The target was a putative acyl-homoserine-lactone synthase from Magnetospira sp.

Its sequence: MDVYEWDLEHSAHSEHDAFDTLYTIYCALFDGDEIVGTFRANRTDRPYLSAWAFPQLAGERPYPRRADIWEISRFGVLSKGRSERLAFLNYALMFHFAAKLGVTSLVATAEPSYERFLSQIGIETLRYGPPLIIGHTTSGKPIESLAGEIPISSQSGVRFERIMRSLHNVEISDASNVFGPARISA

The starting minibinder: SPLVFVAFNGAIAVARFKRDDINPEHVARQLREVFRLDPSYTITVDDDPDDERVKIIIERRRR

In silico complex, binder last:
Amino acid sequence: MDVYEWDLEHSAHSEHDAFDTLYTIYCALFDGDEIVGTFRANRTDRPYLSAWAFPQLAGERPYPRRADIWEISRFGVLSKGRSERLAFLNYALMFHFAAKLGVTSLVATAEPSYERFLSQIGIETLRYGPPLIIGHTTSGKPIESLAGEIPISSQSGVRFERIMRSLHNVEISDASNVFGPARISA
Amino acid sequence: SPLVFVAFNGAIAVARFKRDDINPEHVARQLREVFRLDPSYTITVDDDPDDERVKIIIERRRR
């Protein structure tokens, strides 16, 4: 599964000016002073990358436009030495992010290998359409992608609990107060 | 040392790290490079010796 290999330079360049807004949330996982994991998040009730760049990927279900559904982009981990553990942690942090914001689903466009990885760790996903060729690399290789979502609120329980336990050794720093005040228990 | 997860948006951010865990200038460089922050972003280090933590301040200026 090639879900761990991510070119940080490539990801940052392709989407910077269009969907980097004042409200975009950026997330970084640090090991000491080195970033070892990232993702970017945008609410789907505002313009977002997948819907604007890849409308053709939603052949069976439309891209959502809801304040409680967020798009994830630029998801990746540094592959040196610990890429499987880092990928698991980066997903756990993405789910923690989703839980703290009351997110019902996360949307992304990604290579089919990302879907396979999520299935292997027990996380359900839904496609918006079949995989399609959306372009080619500079060397001419086809780029295959699909659009879909990870249900969050409907997929709670043992799977997320197991994944979330991996975060016991991670300090959370909400540098822009994006999560707001702590939730009050019922 | 525990890992640190930082979440920030495009307005203003203050990330705090234990001084002994990091080179603060390297953290600032990593943030700019990884997220390809354009020149409208200013990243500064606030290293108050009376504070256990170093602050990395990320600010976006309007164009």

All structures and binding effects were predicted from computer models rather than measured.

The binder with V4S+R16M was predicted to fall far short of the template, the best design so far, here the starting sequence. On its first strand, Ser4 kept valine's backbone hydrogen bond to target Phe30, but neighbouring Leu3 left target Leu29. Met16 gained a hydrogen bond to target Ser173. Serine's weaker preference for strands may have hurt.

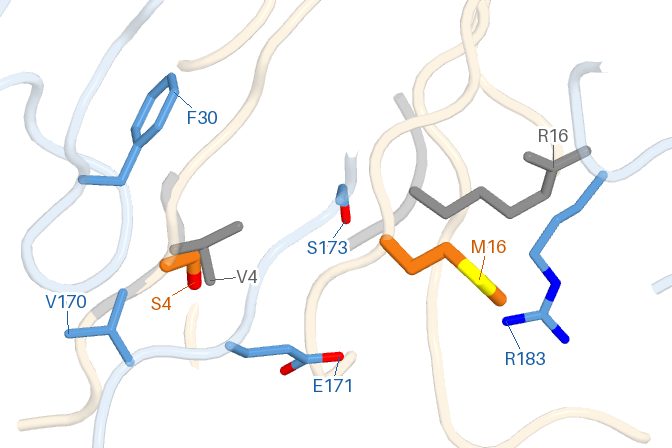
V4S+R16M near target Phe30, Glu171 and Ser173, with old side chains gray, new ones orange and target residues blue. Throughout, dashed lines are the polar contacts of just the one model drawn; the discussion ignores those that don't recur across predictions.

Computed against the template, V4F+L31D was strongly negative for binding. The design had no reliable placement. Leu31, on the binder's helix, had rested against target Phe30, and a charge probably suited that oily surface poorly.

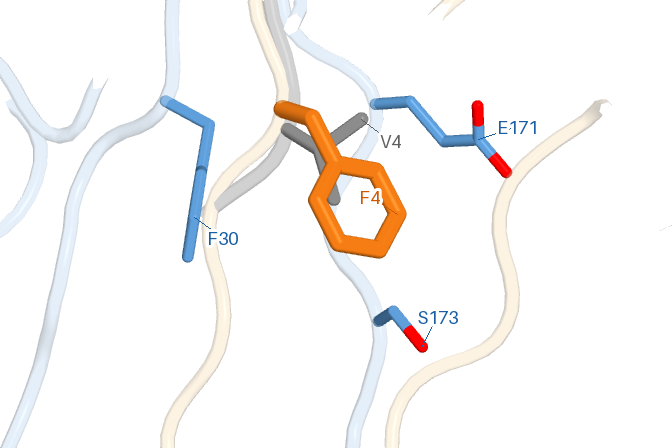
V4F with target Phe30, Glu171 and Ser173.

When A7G+F8S+F17V was introduced, predicted binding was greatly weakened. The binder shifted, position 7 lost its backbone bonds to target Ser173 and Ala175, and position 8 let go of target Tyr26. Binder Val17 only grazed target Phe30. Shrinking three side chains plausibly undermined both packing and strand pairing.

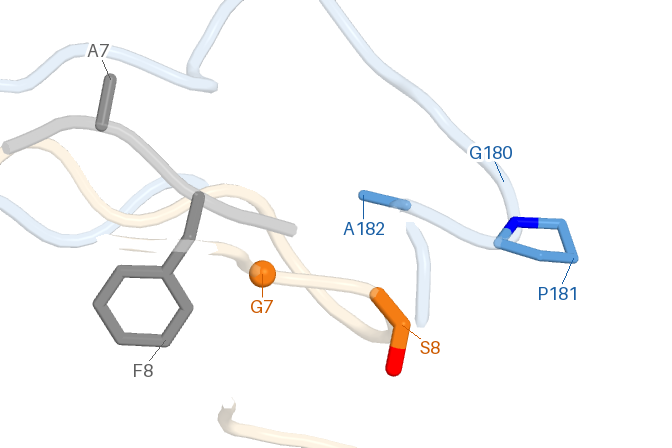
A7G+F8S, with the old binder laid onto the new pose, near target Gly180, Pro181 and Ala182.

As long as R16K+L31A+V34I was included, the binder was expected to trail the template badly. Its position 16 remained peripheral, and Ile34 traded target Leu8 for Ala12. Binder Ala31 no longer reached target Phe30, suggesting that leucine's bulk mattered.

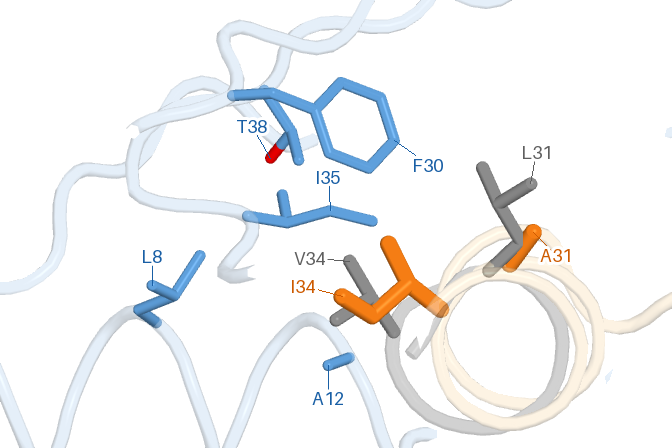
L31A+V34I with target Leu8, Ala12, Phe30 and Ile35.

We looked next at N9G+H26P+L31E, and the predicted call was sharply reduced binding. No dependable complex emerged. Glycine removed a side chain that had hydrogen-bonded to target Ser176, proline could have distorted the binder's helix, and position 31 again carried a charge.

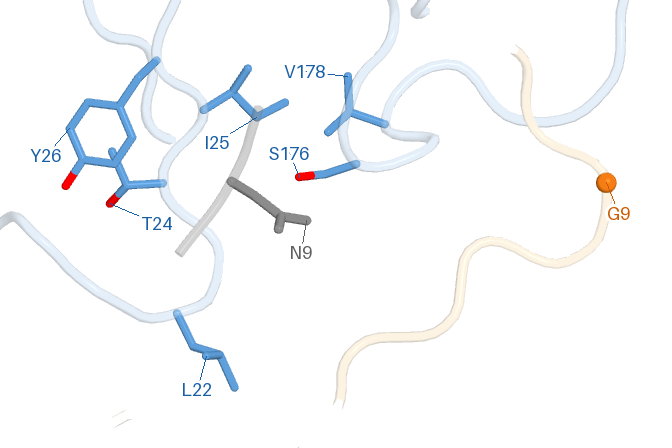
N9G, laid onto the earlier pose, near target Ile25 and Ser176.

With A7I+H26K+Y41F installed, the binder was predicted to be superior, and it became the template. Its Ile7 kept alanine's backbone bonds and extended the packing from target Phe179 to Cys27, Asp174 and Val178. On the helix, Lys26 added a salt bridge to target Asp33, while binder Phe41 made no lasting contact. Hydrophobic filling and charge pairing could both have helped.

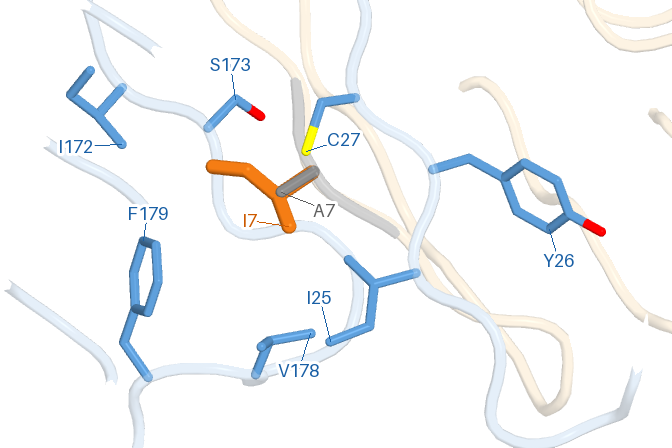
A7I with target Cys27, Val178 and Phe179.

The binder with F5W+A13R was predicted to underperform the new template severely. Its Trp5 additionally reached target His96 and Phe97, but its Arg13 lost alanine's packing against target Ala175. Binder Ile7 and Asn9 each lost a hydrogen bond, so the added bulk may have disturbed strand pairing.

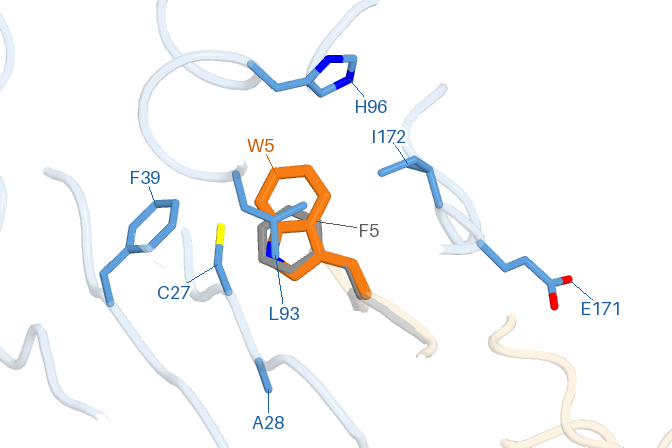
F5W with target Phe39, Leu93 and His96.

Compared with the template, P2R+F17Q+K26E was computed to be heavily negative, and the design could not be placed reliably. Binder Pro2 had touched target Gly32, and binder Phe17 had covered target Phe30. Glutamate at 26 probably turned attraction to target Asp33 into repulsion.

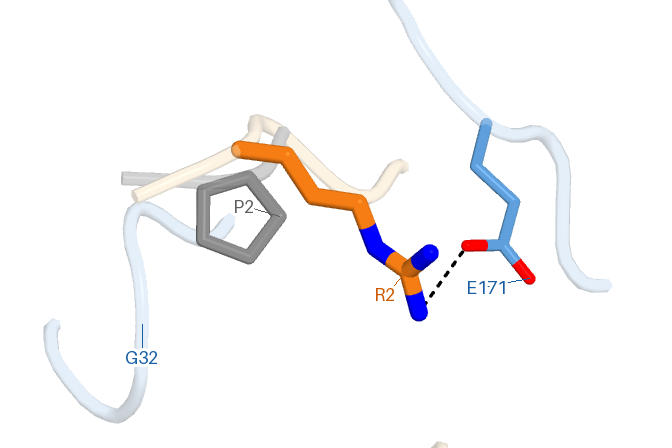
P2R with target Gly32 and Glu171.

When V4L+V14F+F35Y went in, modelled binding was much weakened. Binder Leu4 gained packing against target Glu171, and binder Tyr35 hydrogen-bonded to the backbone of target Cys27. On the second strand, however, Phe14 lost valine's backbone bond to target Ala175, perhaps outweighing those gains.

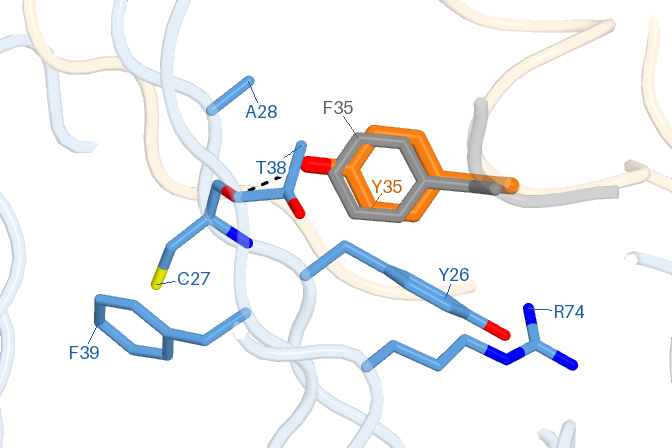
F35Y with target Tyr26, Cys27 and Thr38.

With V4K+A11K included, the binder was expected to outbind the template, and both replacements were carried forward. Its Lys4 kept the backbone bond to target Phe30 and added packing and a salt bridge with Glu171. Loop residue Lys11, like the alanine before it, only brushed target Leu22, making the new charge pair the likelier contributor.

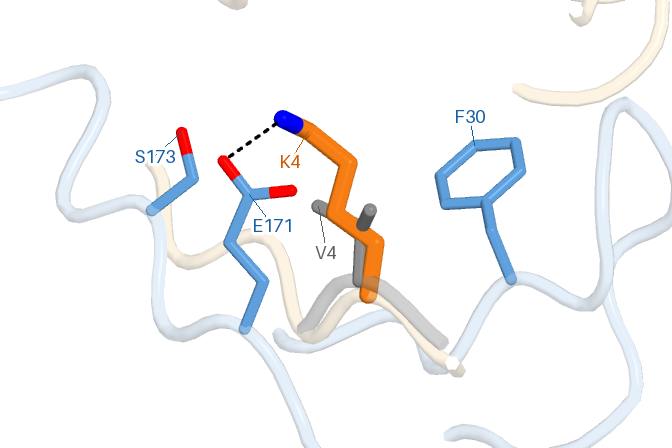
V4K with target Phe30 and Glu171.

For F8W+N23S+V27M, the predicted call was reduced binding. All three positions kept their contacts, variously with target Tyr26, Phe30 and Asp33, so these explained little. Elsewhere, binder Leu31 slipped off target Phe30, possibly crowded by the longer methionine.

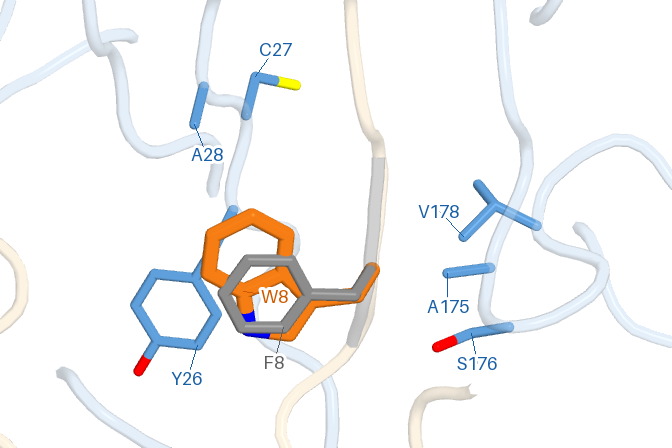
F8W with target Tyr26 and Ala28.

With I7V+L31A+R36M installed, the binder was modelled as inferior. Its loop residue Met36 settled against target His16, Asp20 and Tyr26, whereas arginine had made only glancing contacts. But its Val7 lacked the backbone bond to target Ala175, and its Ala31 again missed target Phe30.

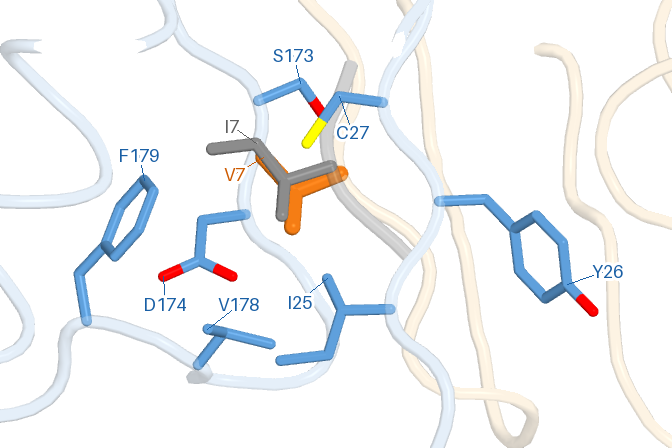
I7V with target Cys27, Val178 and Phe179.

The binder with R16Q+F35W+R60P was predicted to match the template, which stayed. Its Trp35 still lay against target Tyr26, Cys27 and Ala28, exchanging the Thr38 and Arg74 contacts for a hydrogen bond to the Cys27 backbone. The two arginines' contacts with target Ser173 and Leu22 seemed dispensable.

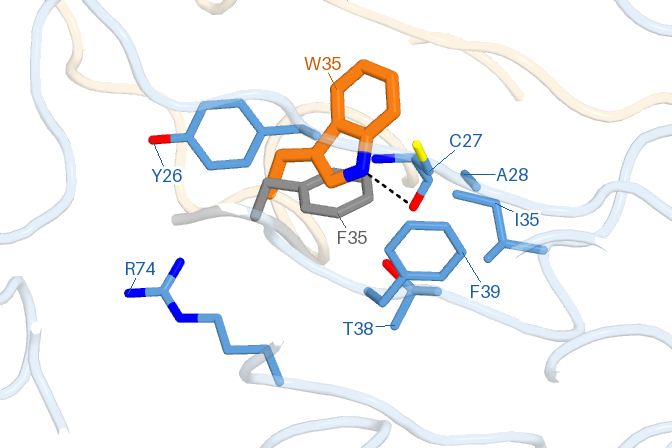
F35W with target Tyr26, Cys27 and Ala28.

Computed against the template, I7T+G10W+R62M was negative for binding. Binder Thr7 hydrogen-bonded to target Asp174 but lost Val178, perhaps a poor trade in hydrophobic surroundings. In the binder's loop, Trp10 engaged target Tyr26 but gave up glycine's backbone bond to Thr24. Position 62 was marginal throughout.

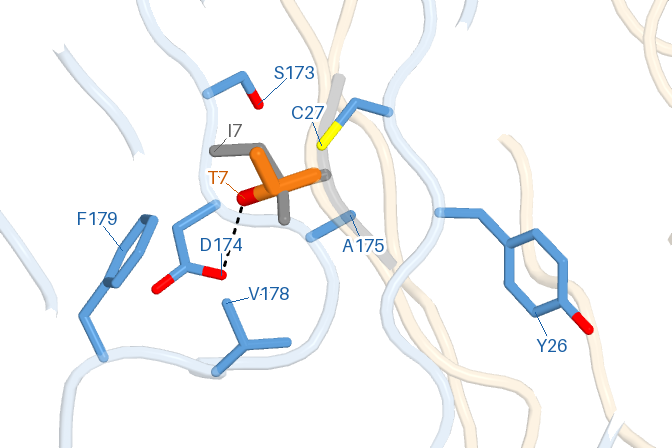
I7T with target Asp174, Val178 and Phe179.

When F5G+R36L was introduced, predicted binding was essentially unchanged, and the template was kept. Binder Gly5 lost the ring's packing against target Cys27, Phe39, Leu93 and Ile172, yet retained both backbone bonds. Binder Leu36 gained packing with target Ser14 and His16. Either the ring mattered little or leucine compensated.

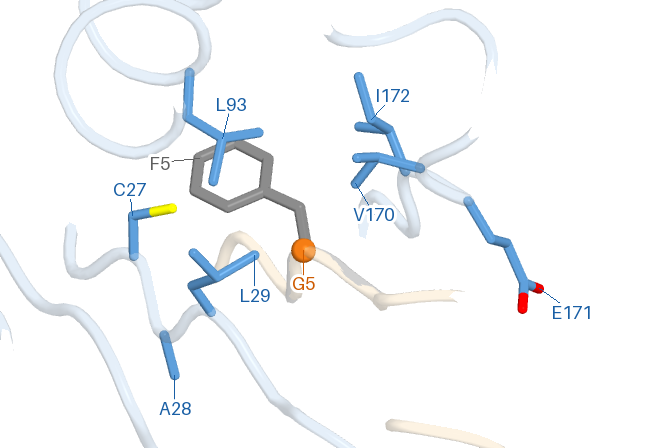
F5G with target Cys27, Leu93 and Ile172.

As long as it carried N9T+Q30R, the binder was expected to underperform the template. Its Thr9 lost asparagine's side-chain hydrogen bond to target Ser176, and its Arg30 lost glutamine's bonds to the backbone of target Asp33 and Ile35. The original amides apparently had the more suitable geometry.

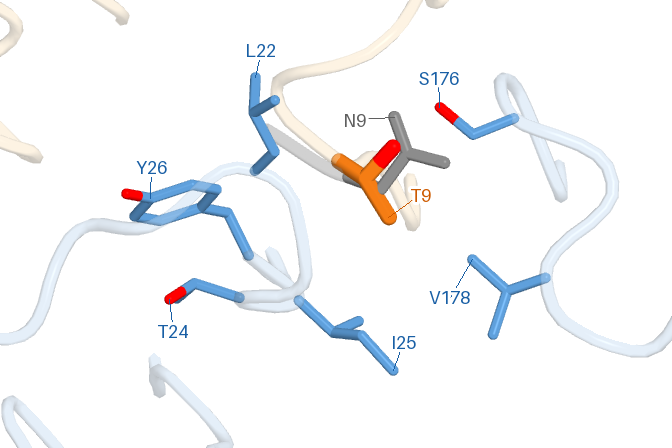
N9T with target Ile25 and Ser176.

We turned to K4E+I22Y+F35M, where the prediction was much reduced binding. Binder Tyr22 added contact with target Gly32, and binder Met35 traded target Cys27 for Ile35. Binder Glu4 faced target Glu171 with a like charge instead of a salt bridge, the likeliest liability.

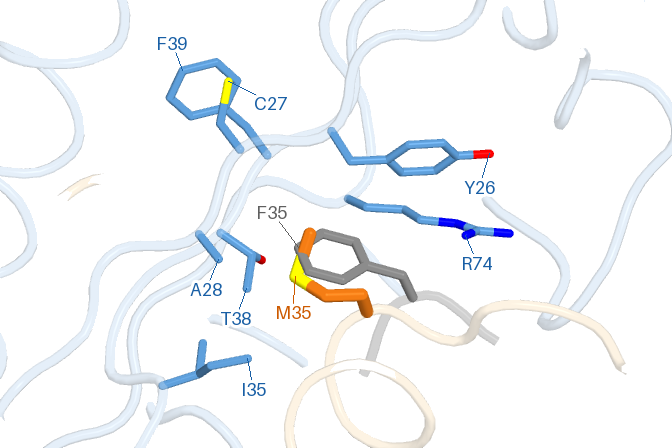
F35M with target Tyr26, Ala28, Ile35 and Thr38.

The best design overall, predicted to outbind the starting one, carried V4K+A7I+A11K+H26K+Y41F: SPLKFVIFNGKIAVARFKRDDINPEKVARQLREVFRLDPSFTITVDDDPDDERVKIIIERRRR

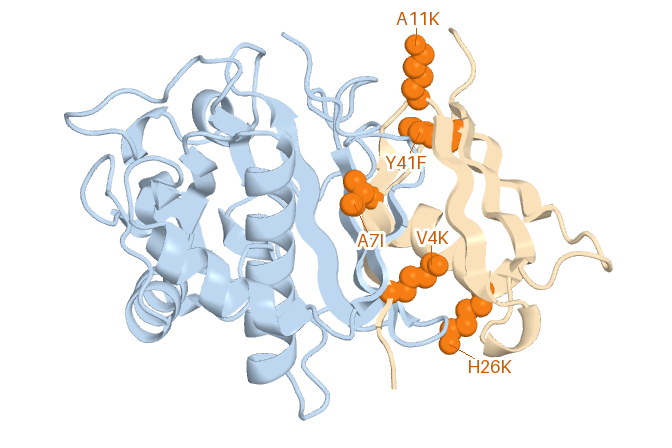
The final complex, with the target pale blue, the binder pale orange and the changed side chains as orange spheres.

The predictions favored a binder whose first strand paired its backbone with two target segments, Tyr26 to Phe30 and Glu171 to Ala175. Along that strand and the following loop they preferred hydrophobic Ile7, aromatic Phe8, hydrogen-bonding Asn9 and small Gly10. They also favored lysines at binder positions 4 and 26, opposite target Glu171 and Asp33, binder Gln30 against the target backbone, and binder Phe17 and Leu31 around target Phe30.

Designs with glycine at binder position 5 or tryptophan at 35 held level. The predictions argued against acids at binder positions 4, 26 and 31, smaller side chains at 7, 17 and 31, and bulk at 13 and 14. Because every design combined replacements, each preference remained an inference.